# Fitting a nanobody to a strand and helix of MinC

Binding this site on the septum site-determining protein MinC from *Helicobacter* means covering hydrophobic side chains while accommodating the lysines, glutamates and exposed backbone among them. Polar groups that lose their water generally need a new partner.

The target sequence: MKMRQKQQKMFIFEDGTEQEYETFIQSNTALLESGLICFQTEISQELEQKLRNLSLSFLVQNVGFMQPTIDSTLDSAKSTIESNAPKDEIFYKVRSGEEIESKGNVIVVGDIASGANIKSNHNIIIFGDCYGVIESGGEFVILKQLKSGHISFGGEVLPKEVLAKININSCLKIIVKKGDNILIKEII

The starting nanobody: QVQLVETGGGLVQAGGSLRLSCAASGSTISRYFMGWFRQAPGKEREFVATITSSDGYTYYADSVKGRFTISRDNGKNMVYLQMHSLKPEDTAIYYCAAQEWWGLEPGYEVDYWGQGTQVTVSS

The two are predicted to dock like this:
């Protein structure tokens, strides 16, 4: 048996057009293979398929809880349709005793200290070490390990058996709920 | 689209050893949790072992811990089950499994099953 510990890089695409994203991706495929691509907005099925054809790992911010309203019937209108979805929040770390409550997605790039509490109505994505308590009302949670031993997801506190599977290694994992089942996928 | 073929089964005396192989074709197995399940006559298929896709961490049923070792070789698209200290209770058809999503219920979310290989342990 051979075992390795592996860290994942994240490549955040923001403030650009889909054509700009596609151009960068085509020019930098080898770099992007080393990590996880994160888009801040919906992407087309064409771009999604291209990413899959290149075997690139990606996620799209789940806009099911953020619903940009686009009125395509206004042919001559130049108005930008403003989203009424909750604003996503990015934290570079969360300190002990901090309590975060957000109506949007929460992305924590760094570590979450013991005694911290993170609650979101949407998804929670954690790239650092998590010693804090997590409560997500979203469709998925992304994290490596949950060292606090307490996570609520989809209105349920996750049982110890699920936590043991989450904590099996330090690989970045996506956790989803399908019916009453909790499913875990490694992000490579 | 992934096809799994098990080999290495056979008849062995109690206390003996066997090594099962699972050859995958059609697609690489590198992104899958790979596992072994077994089904004894008249019993439900049961979990034996899983190996993670990224780092090769392993997880075993209590009944086989310390006796069985799962491993994988992604370069050869192979999964193995090394079995030691075999008991008559280990007699079963052994199935290789591939799954992208690892769930609580063993076998519930398996994407691809092999055809099985018979292991028979005589007393």
């Amino acid at each position: 048996m051979k075992m390795r510990q592996k860290q994942q890089k994240m490549f955040i695409f923001e403030d650009g057009t889909e054509q700009e994203y596609e151009t960068f991706i085509q020019s930098n495929t080898a770099l992007l293979e080393s990590g996880l691509i994160c888009f801040q907005t919906e992407i087309s099925q064409e771009l999604e398929q291209k990413l899959r054809n290149l075997s690139l790992s990606f996620l799209v911010q789940n806009v099911g809880f953020m619903q940009p309203t686009i009125d395509s019937t206004l042919d001559s209108a130049k108005s930008t349709i403003e989203s009424n979805a909750p604003k996503d929040e990015i934290f570079y770390k969360v300190r002990s005793g901090e309590e975060i409550e957000s109506k949007g997605n929460v992305i924590v790039v760094g570590d979450i200290a013991s005694g911290a509490n993170i609650k979101s109505n949407h998804n929670i994505i954690i790239f650092g070490d998590c010693y804090g308590v997590i409560e997500s009302g979203g469709e998925f949670v992304i994290l490596k390990q949950l060292k606090s031993g307490h996570i609520s997801f989809g209105g349920e506190v996750l049982p110890k058996e699920v936590l043991a599977k989450i904590n099996i290694n330090s690989c970045l994992k996506i956790i989803v709920k399908k019916g009453d089942n909790i499913l875990i996928k490694e992000i490579i | 689209q992934v096809q799994l073929v098990e080999t290495g089964g056979g008849l062995v005396q109690a206390g003996g050893s066997l090594r099962l192989s699972c050859a995958a074709s059609g697609s690489t197995i590198s992104r899958y949790f790979m596992g072994w399940f077994r089904q004894a006559p008249g019993k439900e298929r049961e979990f034996v072992a899983t190996i993670t896709s990224s780092d090769g961490y392993t997880y075993y049923a209590d009944s086989v811990k310390g006796r069985f070792t799962i491993s994988r070789d992604n370069g050869k698209n192979m999964v193995y089950l090394q079995m030691h200290s075999l008991k008559p209770e280990d007699t079963a058809i052994y199935y290789c499994a591939a799954q992208e999503w690892w769930g609580l219920e063993p076998g519930y979310e398996v994407d691809y099953w092999g055809q099985g290989t018979q292991v028979t342990v005589s007393s």

All structures and outcomes here are computed predictions, unverified by experiment. Numbering runs sequentially along each chain, with no antibody scheme, so any number above 123 belongs to MinC. Each mutant is compared with its parent, the best design so far.

## CDR1 beside the target strand

With F33K, predicted binding comes out far weaker than for the parent. The binder's F33 rests against target E186, and with lysine there the complex has no reliable pose. A positive charge near glutamate looks attractive, but target K185 is next door, and a flexible chain probably replaces a flat ring poorly.

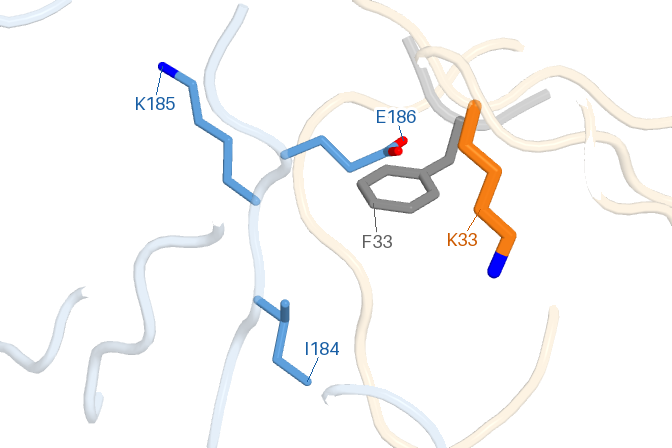
F33K beside target I184, K185 and E186, with the old side chain gray, the new one orange and target residues blue. Only one of the repeated predictions is pictured each time, with dashes for its possible hydrogen bonds; the text goes by what most predictions agree on, which may be fewer bonds.

## CDR3 between helix and strand

Our model estimates that L104F leaves binding about the same. Leucine touches V162 on the target helix. Phenylalanine keeps that contact, reaches E161 and adds a hydrogen bond from its backbone to K165. These additions bring no clear benefit, so leucine stays.

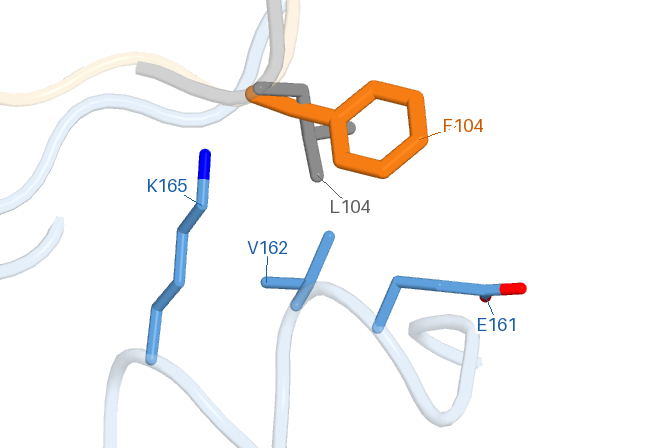
L104F with target E161, V162 and K165.

E105Q is likely a wash. Glutamate and glutamine both merely graze target N181, which suggests that this charge does little at the interface. The parent is unchanged.

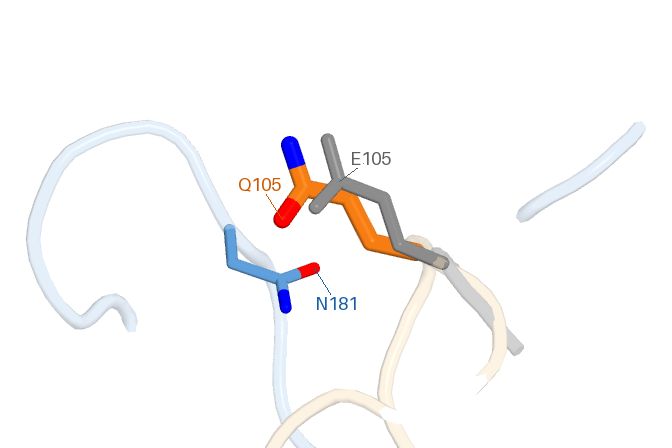
E105Q next to target N181.

Once L104H is introduced, the modelled interaction strengthens. Histidine retains leucine's contact with V162, lies against N181, and hydrogen bonds to N181 and the backbone of I182. Its own backbone also bonds to K165, N181 and the I182 backbone.

Since phenylalanine does not help, a ring alone seems insufficient. Histidine's ring nitrogens probably let it engage the strand while still touching the helix. This mutant becomes the parent.

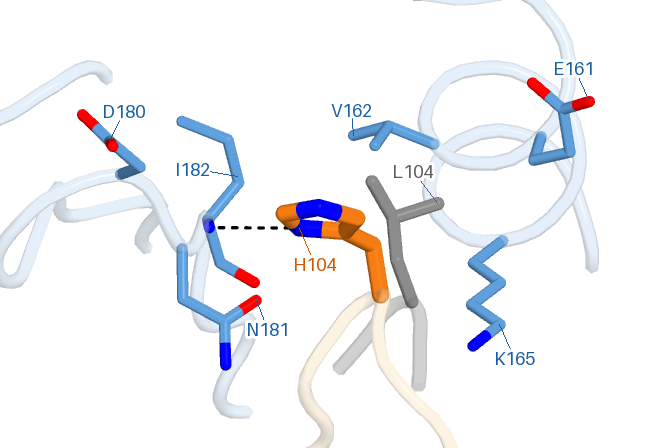
L104H among target E161, V162, K165, D180, N181 and I182.

## The loops around target I168 and E186

The binder with F33H, G56F and W102E is predicted to underperform the parent by a wide margin. In the parent, F33 covers E186, G56 has no lasting target contact, and W102 lies across K165 and I168 while pairing its backbone with that of I184. The mutant cannot be placed with confidence. Swapping a broad ring for a carboxylate near I168 is a plausible cause, but the changes are not separated here.

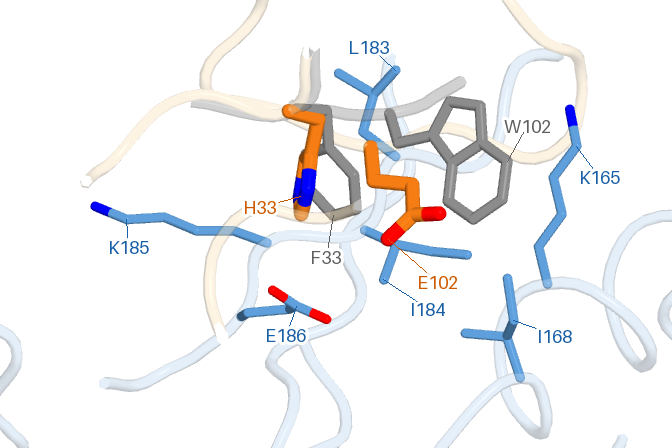
W102E and F33H laid onto the earlier design's pose, with target K165, I168, L183, I184, K185 and E186.

S54N, Y57F and W102I, applied together, yield a looser predicted binder. N54 still hydrogen bonds to E186 and now touches I188, but lacks serine's bond to N169. F57 keeps tyrosine's contacts with I168 and N169. I102 preserves the backbone pairing with I184 yet no longer covers K165 or I168.

Elsewhere, target N181 gains a hydrogen bond from binder Y108 and loses one from the H104 backbone. The lost helix packing is a reasonable suspect, though unproven, and the set is dropped.

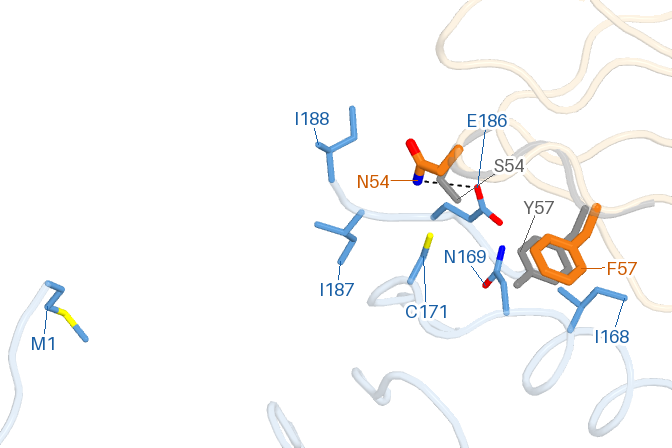
S54N and Y57F with target M1, I168, N169, C171, E186, I187 and I188.

With W102T, computed binding comes out far weaker than for the parent. No dependable pose remains, and this time the tryptophan is the only thing changed. Threonine is presumably too small to span I168 and the hydrocarbon stem of K165, a reading consistent with the mutants carrying glutamate or isoleucine here. W102 stays.

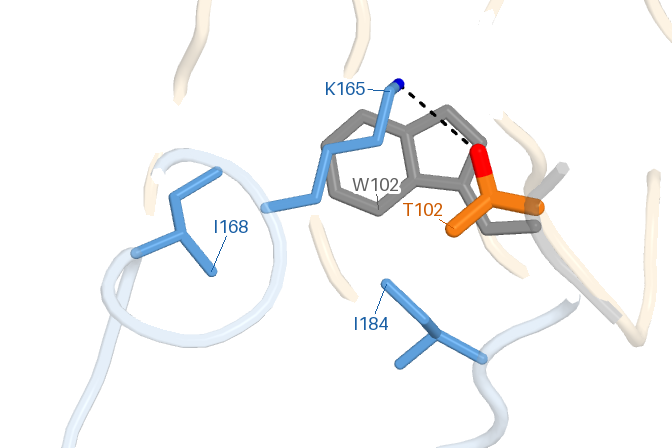
W102T facing target K165, I168 and I184.

Our model estimates that F33Y, Y57I and Y108R together boost binding. Y33 extends the ring's contact from E186 to K185 and hydrogen bonds to the E186 backbone. I57 keeps I168 but lets go of N169. R108 trades packing against N181 and L183 for a salt bridge with D180.

CDR2 also adjusts: Y59 meets I168 as T52 leaves it, and S54 loses its contacts with N169 and C171. No single change can claim the gain, and all three are carried forward.

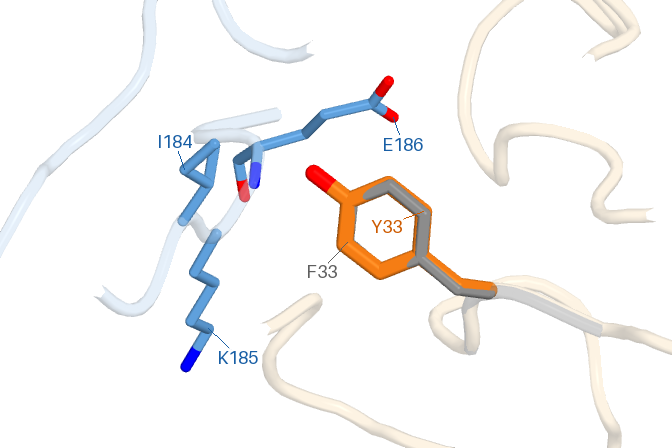
F33Y alongside target I184, K185 and E186.

## The strand face around target K185

W101Q is likely a major setback. The binder's W101 spreads over I174, V176, L183, I184 and K185, whereas the glutamine mutant finds no convincing placement. A smaller, polar amide seems a poor cover for this largely hydrophobic patch, so tryptophan is retained.

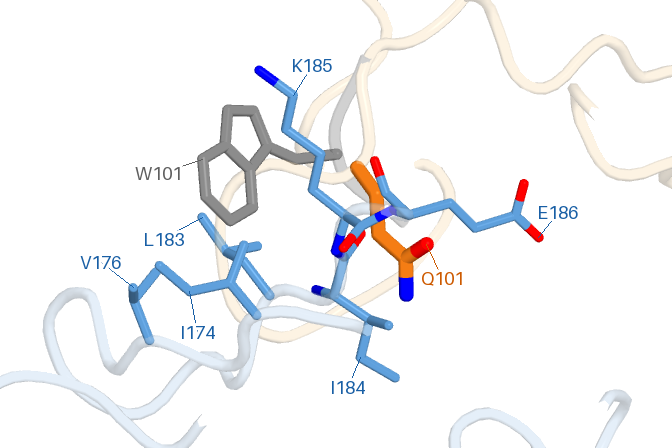
W101Q laid onto the earlier design's pose, with target I174, V176, L183, I184, K185 and E186.

Once E100P is introduced, the predicted interaction weakens. Glutamate lies along K185 and forms a salt bridge with it, while proline only brushes I184 and K185. A new hydrogen bond from binder E109 to N181 does not compensate. Losing the charge pair probably matters, and proline may also constrain the loop. E100 stays.

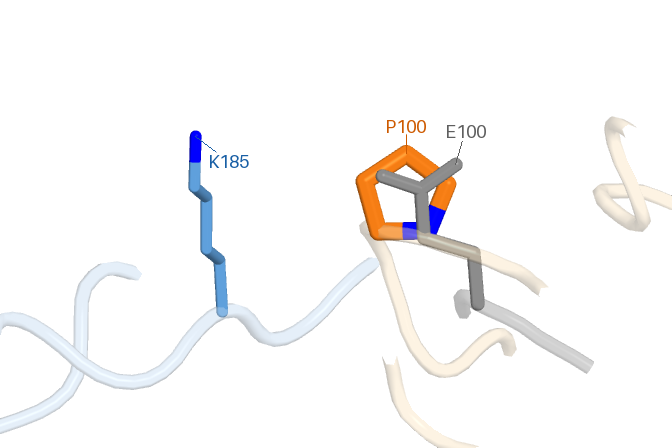
E100P near target K185.

The binder with T52V, S53R and W101Y is expected to underperform the parent. V52 settles against I168, which threonine hardly reaches. R53 swaps serine's hydrogen bonds with E186 for one to that residue's backbone, and brings a positive charge close to K185. Y101 holds L183 and K185 but gives up I174, V176 and I184.

Hydrogen bonds appear from Y33 to E186 and from E109 to N181, while Y59 loses I168. Charge repulsion and reduced hydrophobic coverage could both contribute, and none of these changes is kept.

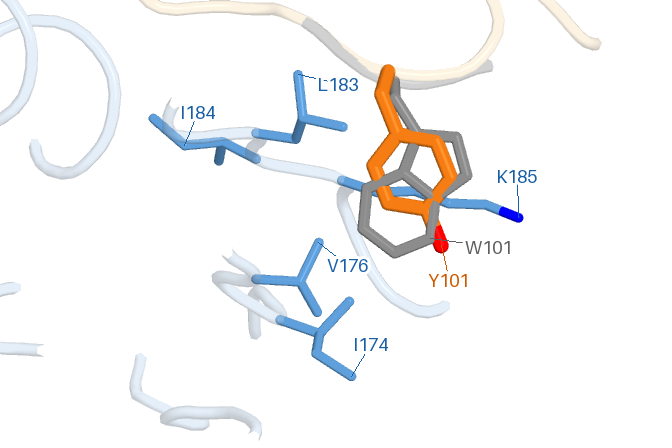
W101Y over target I174, V176, L183, I184 and K185.

## The CDR1 and CDR2 flank

I57W, applied to the parent, yields a looser binder in the model. Tryptophan touches N169 as well as isoleucine's partner I168, and binder T52 regains I168. These contacts do not explain the decline. Isoleucine stays.

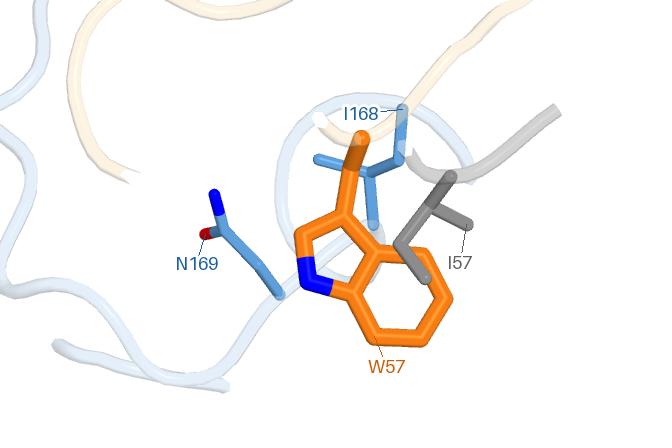
I57W beside target I168 and N169.

With Y33F, predicted binding comes out about equal to the parent's. Phenylalanine still rests on E186 but loses K185 and the bond to the E186 backbone, while binder S54 regains C171. The hydroxyl therefore looks dispensable, and the earlier joint gain probably owes more to Y57I, Y108R or both. The parent keeps Y33.

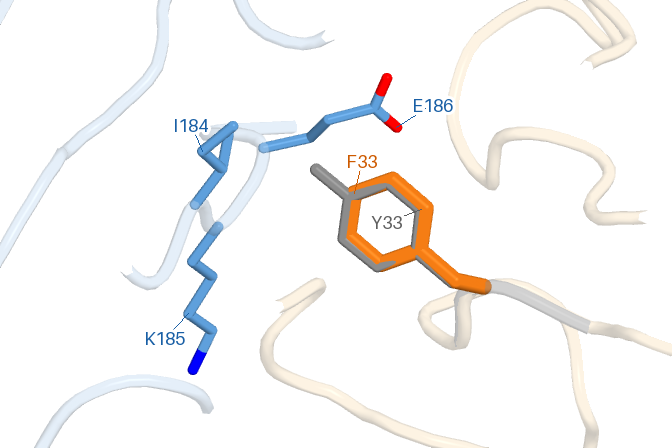
Y33F with target I184, K185 and E186, the old binder laid onto the new pose.

Our model estimates that S53I improves binding. Serine hydrogen bonds to E186 through both side chain and backbone. Isoleucine keeps the backbone bond and presses against E186, while binder T52 returns to I168. Covering the glutamate's nonpolar stem may be worth more than the hydroxyl bond, especially as binder S54 still offers a polar partner. This mutant becomes the parent.

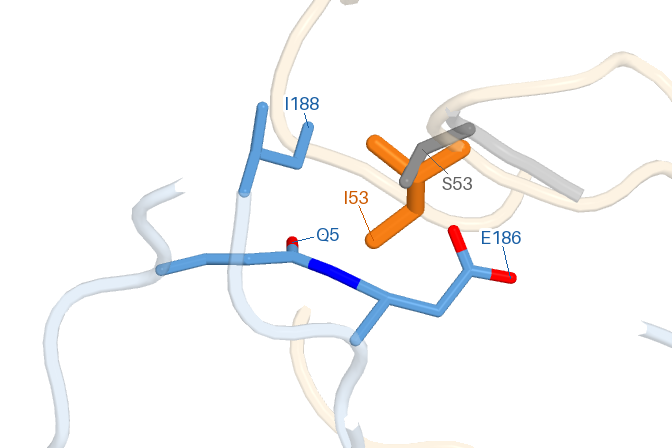
S53I with target Q5, E186 and I188.

Y33G is likely a large step backward. Glycine makes no persistent contact where tyrosine engages K185 and E186. The losses also spread: binder Y59 and W102 come off K165, and E100 stops packing against K185, although S54 picks up C171. The ring appears to support neighbouring contacts, so it stays.

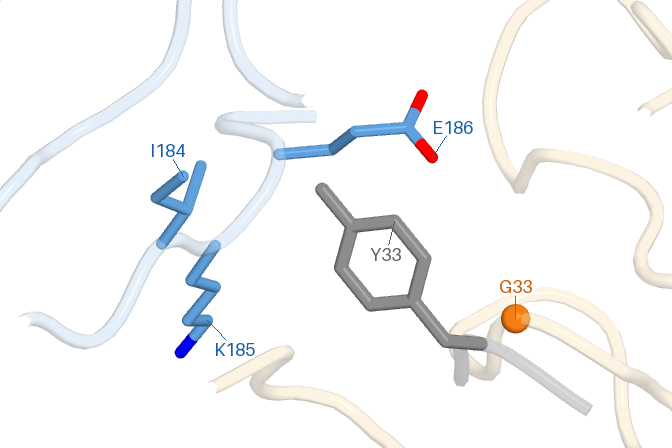
Y33G opposite target I184, K185 and E186.

Once I53T is introduced, the computed interaction weakens. Threonine offers E186 a side-chain hydrogen bond but loses isoleucine's packing and backbone bond, and binder T52 leaves I168. Both side chains are beta-branched, so isoleucine's advantage probably comes from its larger nonpolar surface. I53 is kept.

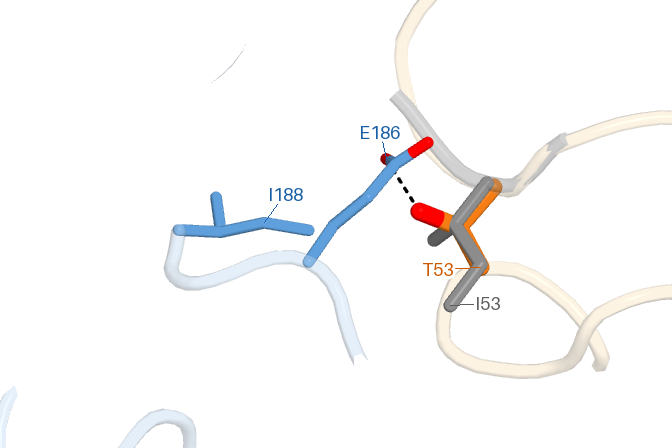
I53T with target E186 and I188, the old binder laid onto the new pose.

## The whole interface

The best design carries F33Y, S53I, Y57I, L104H and Y108R. It is predicted to bind far better than the starting nanobody, with a confidently modelled interface.

Its sequence: QVQLVETGGGLVQAGGSLRLSCAASGSTISRYYMGWFRQAPGKEREFVATITISDGITYYADSVKGRFTISRDNGKNMVYLQMHSLKPEDTAIYYCAAQEWWGHEPGREVDYWGQGTQVTVSS

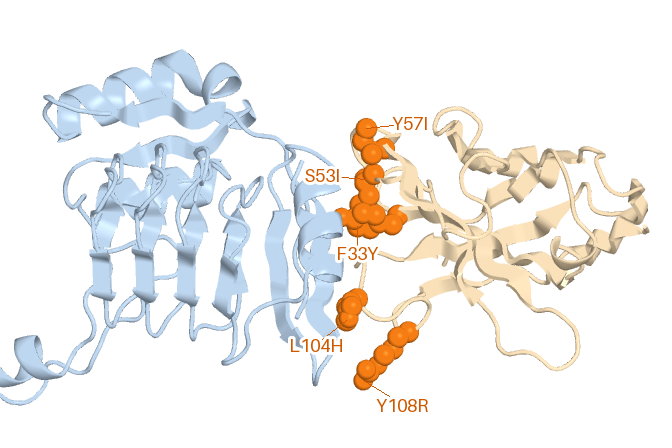
The final complex, with MinC pale blue, the binder pale orange and side chains that differ from the start as orange spheres.

The predictions favor a core of binder aromatics: W101 on the hydrophobic strand face, W102 across target K165 and I168, and tyrosine or phenylalanine at 33 against E186. Around that core, they favor histidine at 104 to hydrogen bond with the strand, glutamate at 100 to pair with K185, and isoleucine at 53 to cover E186. Binder I57 and R108 are supported only as part of a combination, and in the final model R108 rests on N181 without its salt bridge to D180.

The same predictions argue against shrinking either tryptophan, removing the ring at 33, or placing proline at 100 or tryptophan at 57. Positive charges near target K185 also look unpromising, although charge is never tested apart from shape.